# Shaping a minibinder against a bacterial phospholipid-binding protein

Our target is a bacterial phospholipid-binding protein, with this sequence: MRPPLWNTGSCPRNPFERYAPVWLILAMLSIPFLAHTTTVPLGGKIVKFELTSTAFRAGEMIPSKYTCDGPDVSPPLAWTGVPQGTQSLALIVDDPDAPRGTWVHWVLYDIPAQESSLPEAVPPDPQLKNGARNGKNDFQRLGYGGPCPPSGTHRYFFKLYALDKKLGLPSGATKAEVLKAMEGHILGQAELMGTYKRR

Our starting design is an 86-residue minibinder: SELQEEMERILKEIEREYEEVKDRSSEWDRSQMNDILKVARSLAKQLREGGDDPEYDEEREALEFKMQMALYSGQKFMEEMKARLQ

Computed backbone of the complex, before any changes:
């Protein structure tokens, strides 16, 4: 049987090629400034900007409560050592282990600088009671969407940014829009990583 | 493929359930579900039109992953919508 007749000389090499631009726009700005824990001197002491959760330790498996195998609510988060001059914080949760790109699980910005924690089960409202705003994740929803890897063990990075201004973006901003607005305004970063594998 | 056929079946089930409840749902809920379904339909179309040429397995795998996530989102939101209507 002969293979299908499509032009071998000048045809598109990739049958998905005409769709790629849509996903490139949505997926694209890998900003190379990667999350490092920032140390901030204060009064002769070094204050480390740190992000933690009472639900799991760094590098541990995220409990199913916070995933598609459970209620799929956000985990509790806490942080210390916020840099002086911080006017707001932003949180981006994403999975770099998705095929051909990063999958965004949560975008939250304009967190008040005086906050030092988020409770479990932060609601997906466009604006929270404290003035923080939920952005749009890659599930096409506002707020947190938990781990749901179809196969394998994936890493989930909770990245917290201390900023010298409020971003003032409307609710529903994407990761790319938040990253662009943060350019030149990041005073520090903190990171917590957890893993998840479905049974 | 079997995965693609299963995913299209799940999409049709979400769409059927949505048609049953959408007139009783809030404007916010309809807007959110419409966004989810628009993405899932686009992914289903891309997977159908892309075929199964092994040369493009990595691109197909990425689209399959995205569609699985969109379908999960649609199922989850449908459960939430139904719960709000009870």
């Amino acid at each position: 049987m002969r293979p299908p007749l499509w032009n071998t000389g000048s045809c598109p090499r990739n049958p998905f090629e005409r769709y790629a631009p849509v996903w490139l726009i949505l997926a694209m700005l890998s900003i190379p400034f990667l999350a490092h824990t920032t140390t901030v001197p204060l009064g002769g002491k070094i204050v480390k900007f740190e992000l933690t959760s009472t639900a799991f330790r760094a590098g541990e498996m995220i409990p199913s409560k916070y995933t598609c195998d459970g209620p799929d609510v956000s985990p509790p988060l806490a942080w210390t050592g916020v840099p002086q001059g911080t006017q707001s914080l932003a949180l981006i949760v994403d999975d770099p282990d998705a095929p051909r790109g990063t999958w965004v699980h949560w975008v939250l910005y304009d967190i008040p600088a005086q906050e030092s924690s988020l409770p479990e089960a932060v609601p997906p409202d466009p604006q929270l009671k404290n003035g923080a705003r939920n952005g749009k994740n890659d599930f096409q929803r506002l707020g947190y969407g938990g781990p749901c890897p179809p196969s394998g063990t994936h890493r989930y990075f909770f990245k917290l940014y201390a900023l010298d201004k409020k971003l003032g973006l409307p609710s529903g901003a994407t990761k790319a829009e938040v990253l662009k607005a943060m350019e030149g305004h990041i005073l520090g970063q903190a990171e917590l990583m957890g893993t998840y594998k479905r049974r | 493929s079997e995965l693609q056929e299963e995913m299209e079946r799940i999409l049709k089930e979400i769409e059927r359930e949505y048609e049953e409840v959408k007139d009783r749902s809030s404007e916010w809920d309809r807007s959110q579900m419409n966004d989810i379904l628009k993405v899932a339909r686009s992914l289903a179309k891309q997977l159908r039109e892309g075929g199964d040429d092994p040369e493009y397995d990595e691109e197909r795998e990425a689209l399959e992953f995205k569609m699985q996530m969109a379908l999960y989102s649609g199922q989850k939101f449908m459960e939430e919508m139904k719960a709000r209507l009870q």

The site lies mostly in the target's loops. The binder's third helix runs across a largely nonpolar patch formed by the target's Pro99, Trp103, Phe139, Cys148 and Pro150. Its second helix meets a more polar stretch, including the target's Lys136, Gln140 and Arg141. Every structure and change in binding we discuss is a prediction, not a measurement.

## Trial 1: F77L

The F77L variant is predicted to bind better than the starting design. On the binder's third helix, leucine rests against the target's Arg141, just as phenylalanine does. But the binder shifts: its Gln32 now meets Arg141 and hydrogen-bonds to the backbone of target Leu142, while its Ile36 reaches target Gln140. The smaller side chain may let the second helix settle closer. We carry F77L forward in the running best.

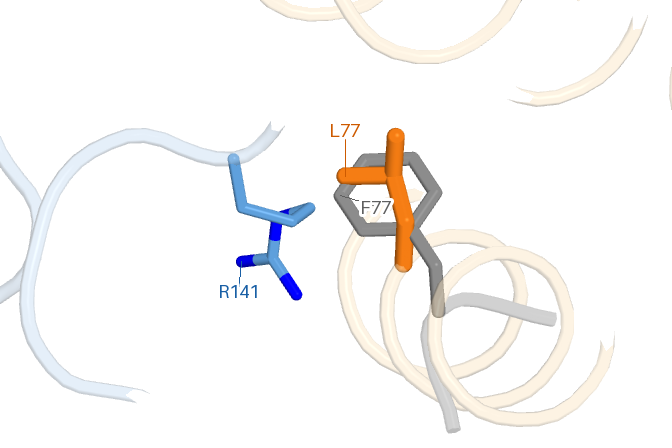
F77L beside target Arg141, with the old side chain in gray, the new one in orange and target residues in blue. In every panel, a dashed line is a polar contact in that particular model; the description keeps to bonds found in a majority of the models.

## Trial 2: M69R

Carrying M69R, the modelled complex appears far less stable than the running best. Binder Met69, midway along the third helix, nestles among the target's Trp103, Phe139 and Cys148. Arginine keeps both aromatic contacts and hydrogen-bonds to the backbone of Cys148, but the binder moves. That bond probably cannot repay the cost of burying a charge in such greasy surroundings.

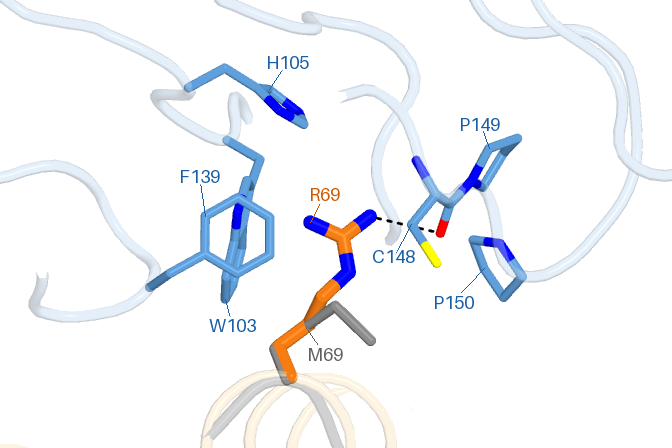
M69R among target Trp103, Phe139 and Cys148, with the old binder superimposed on the new pose.

## Trial 3: E80D

With E80D, the binder forms a predicted interaction that roughly matches that of the running best. Shortening this third-helix side chain breaks its salt bridge to target Arg141. Binder Leu77 also leaves that arginine, but binder Ser73 and Lys76 engage it instead, which may compensate. We keep the glutamate.

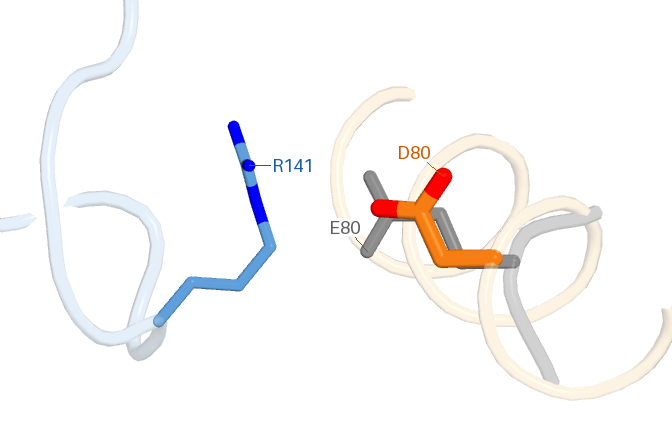
E80D and the target's Arg141.

## Trial 4: D35T

The D35T variant's predicted binding falls short of the running best. Asp35, on the binder's second helix, forms a salt bridge with target Lys136. Neutral threonine gives that up and leans on target Gln140. Binder Glu58 also loses its salt bridge to target Arg100, so the cost may reflect both the missing charge and a shifted pose.

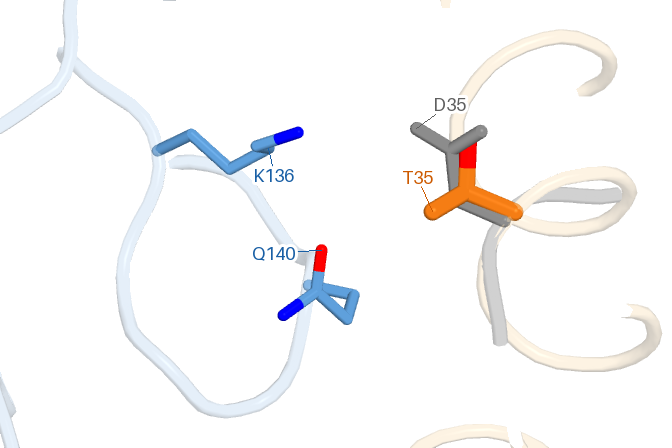
D35T with target Lys136 and Gln140.

## Trial 5: I36V

With I36V, the computed complex looks much less stable than the running best. The binder's Ile36, on the second helix, lies against target Gln140 and Arg141, whereas valine only grazes target Phe139 and Gln140. Binder Leu77 and Glu80 lose hold of Arg141 too. Removing a single carbon seems to unsettle the packing around that arginine.

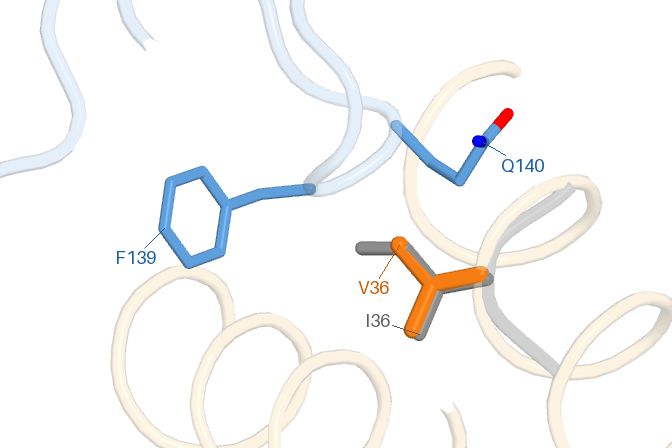
I36V near target Phe139 and Gln140, with the old binder overlaid on the new pose.

## Trial 6: Y72K

Carrying Y72K, the binder is expected to interact more weakly than the running best. Its third-helix Tyr72 touches target Cys68 and hydrogen-bonds to the target's own residue 72, an aspartate. You might expect lysine to pair with that acid, but it lies against target Cys148 instead. A flexible chain may be a poor substitute for the broad ring.

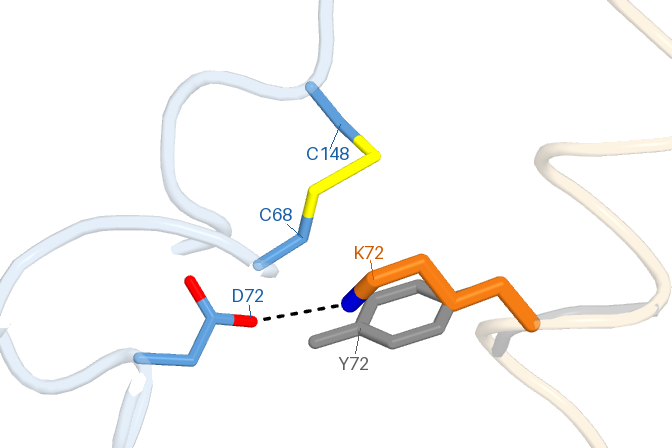
Y72K with target Cys68, Asp72 and Cys148, the old binder placed on the new pose.

## Trial 7: Y72F

In predicted binding, Y72F underperforms the running best. Phenylalanine keeps the contact with target Cys68 but has no hydroxyl to offer target Asp72. The binder moves and picks up contacts with the target's Asn14 and Tyr19. The lost hydrogen bond may matter in this setting, though we cannot separate it from the movement.

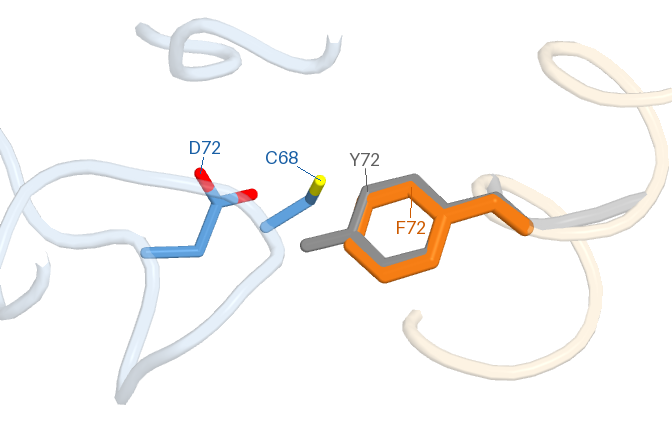
Y72F beside target Cys68 and Asp72, with the old binder aligned to the new pose.

## Trial 8: F65A

With F65A, the complex is predicted to be far less stable than the running best. Phe65, on the binder's third helix, spans the target's Ala98, Pro99, Trp103 and Pro150. Alanine holds none of them, and several contacts elsewhere fall away. Aromatic rings fit well against proline and tryptophan, so we have probably removed an anchor.

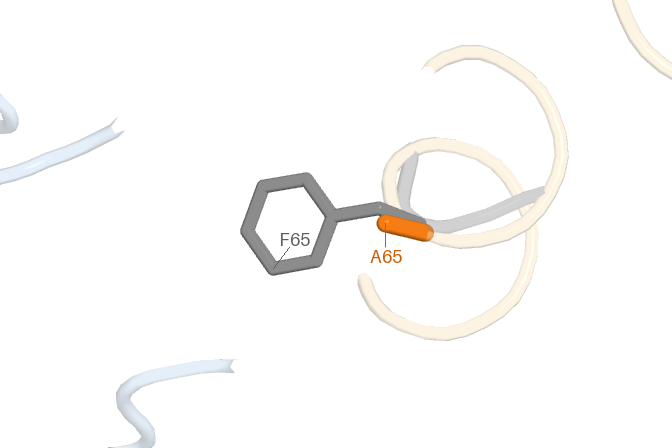
F65A, with the old binder overlaid on the new pose and no target residue near enough to draw.

## Trial 9: M69P

The M69P binder forms a far weaker computed interaction than the running best. Methionine's packing against target Trp103, Phe139 and Cys148 gives way to a complex too uncertain for us to read contacts from. Proline lacks both methionine's reach and the backbone hydrogen that a helix needs, so it may distort the third helix.

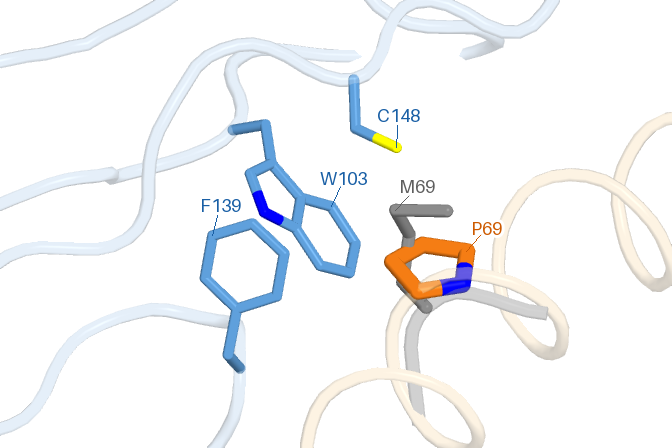
M69P placed on the earlier design's pose, beside target Trp103, Phe139 and Cys148.

## Trial 10: D35E

The D35E variant's modelled binding trails the running best. Glutamate preserves the salt bridge to target Lys136 and adds a contact with target Gln140, so the contacts alone do not explain the result. The pose shifts, as it does with threonine, and perhaps this position prefers aspartate's combination of charge and short reach.

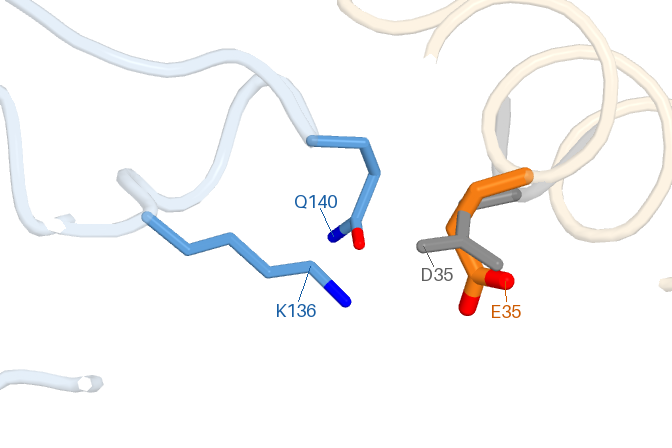
D35E with the target's Lys136 and Gln140.

## Trial 11: A70L

Carrying A70L, the modelled complex appears more stable than the running best. The binder's Ala70, on the third helix, has no lasting contact with the target. Leucine reaches target Trp103 and Gln140, plausibly filling spare room and extending the nonpolar surface beside binder Met69. The running best is now F77L+A70L.

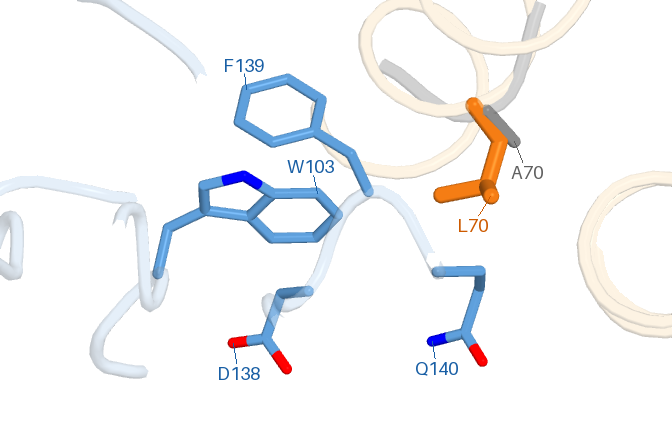
A70L among target Trp103, Asp138, Phe139 and Gln140, with the old binder superimposed on the new pose.

## Trial 12: E79K

With E79K, the predicted interaction is about as strong as that of the running best. Neither side chain at this third-helix position steadily touches the target, which probably explains why reversing the charge matters so little. Contacts added elsewhere, including binder Lys76 against target Asp72, bring no clear benefit, and the mutation is not kept.

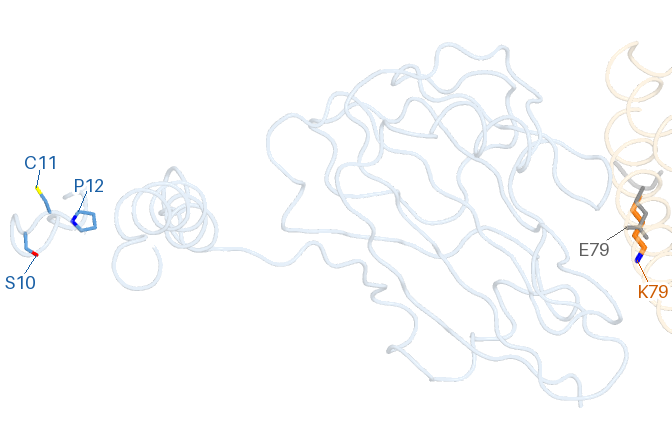
E79K with target Ser10, Cys11 and Pro12.

## Trial 13: F65Y

The F65Y variant's predicted binding parallels the running best. Although the pose shifts, tyrosine covers the same target residues as phenylalanine: Ala98, Pro99, Trp103 and Pro150. Set this beside the alanine trial, and the ring looks like the important part, with the hydroxyl simply tolerated. Phenylalanine stays.

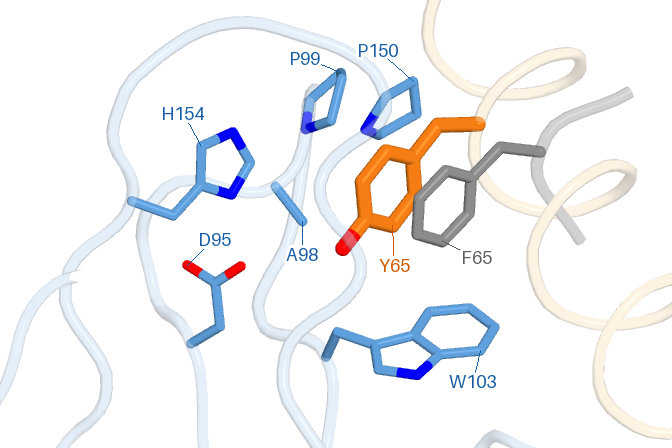
F65Y amid target Ala98, Pro99, Trp103 and Pro150.

## Trial 14: Q68R

With Q68R, the computed complex looks about as stable as the running best. Glutamine and arginine both reach from the binder's third helix to target Pro150. The contact probably relies on the carbon stem they share, leaving the new charge little to do. We keep glutamine.

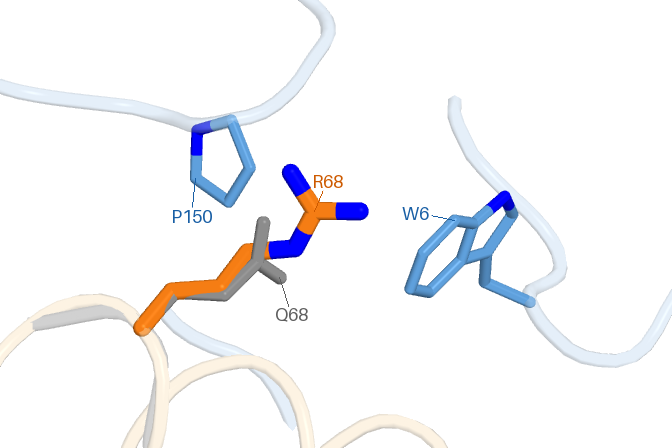
Q68R with target Trp6 and Pro150, the old binder overlaid on the new pose.

## Trial 15: Y72F

Carrying Y72F, now on top of F77L+A70L, the binder is predicted to interact about as strongly as the running best. The hydrogen bond disappears again, but this time the ring lies against target Asp72 and Cys148 as well as Cys68, and the pose holds. Binder Leu70 may steady the interface enough to make the hydroxyl dispensable. Tyrosine stays, but notice that one mutation can fare differently in different backgrounds.

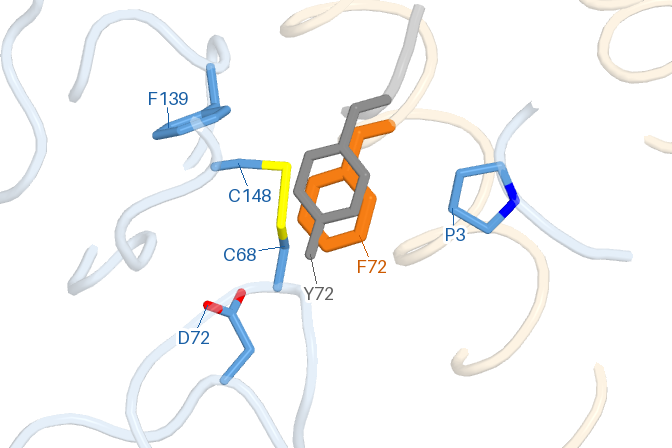
Y72F among target Cys68, Asp72, Phe139 and Cys148.

## Trial 16: S73F

The S73F variant's predicted binding falls far below the running best. Ser73, on the binder's third helix, hydrogen-bonds to the backbone of target Phe139. Phenylalanine loses that bond while touching target Asp72, Phe139, Arg141 and Gly145. Its bulk seems to lever the helix out of place, since binder Gln68 leaves target Pro150 and binder Leu70 leaves target Trp103.

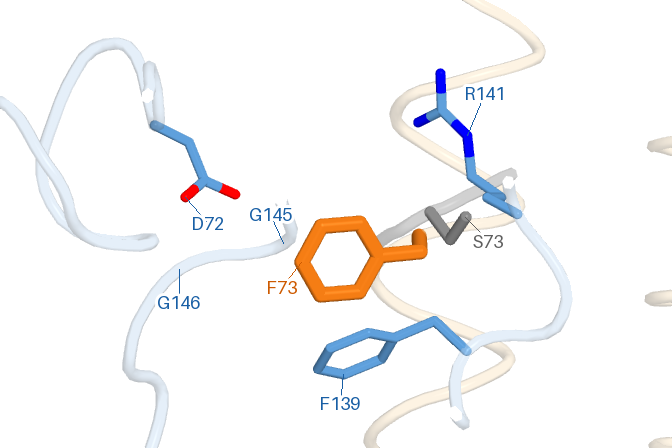
S73F with target Asp72, Phe139, Arg141 and Gly145.

## Trial 17: E61K

With E61K, the modelled complex appears roughly as stable as the running best. Binder Glu61, early in the third helix, rests on target Pro99, which lysine only brushes as the pose shifts. This peripheral contact seems to contribute little, and the mutation is not carried forward.

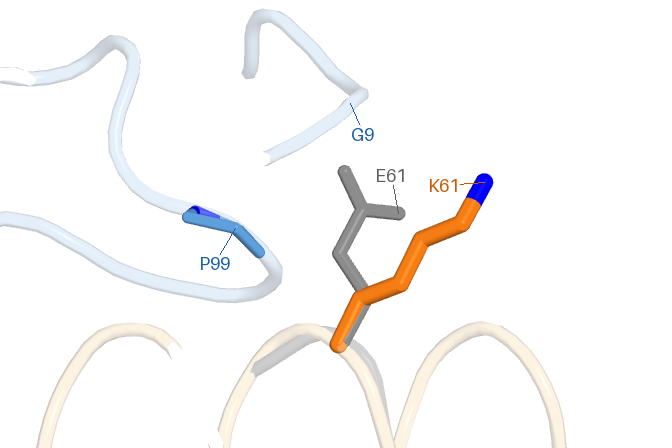
E61K with target Gly9 and Pro99.

## What this target wants from a binder

The best design overall is F77L+A70L, predicted to bind far better than the start: SELQEEMERILKEIEREYEEVKDRSSEWDRSQMNDILKVARSLAKQLREGGDDPEYDEEREALEFKMQMLLYSGQKLMEEMKARLQ

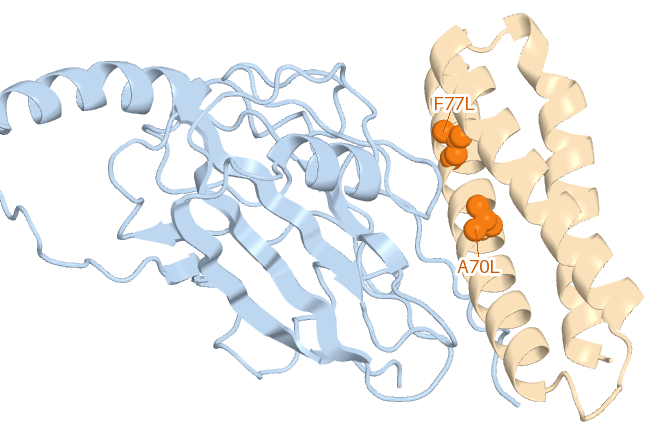
The whole final complex, with the target in pale blue, the binder in pale orange and the side chains changed by F77L+A70L as orange spheres.

The predictions favor a nonpolar core around the target's Trp103, supplied by an aromatic ring at binder position 65, methionine at 69 and leucine at 70. Beside it they favor the binder's small Ser73, bonded to the target backbone, and a ring at binder position 72, where tyrosine is the safer choice across backgrounds.

Around the target's Arg141, they favor isoleucine at binder position 36 and leucine over phenylalanine at 77, with binder Asp35 nearby to pair with target Lys136. Binder positions 61, 68, 79 and 80 tolerate the mutations tried.

The largest predicted losses show us what to avoid in the binder: trimming the side chains at 36 or 65, putting a positive charge or a proline at 69, and crowding position 73 with a bulky ring.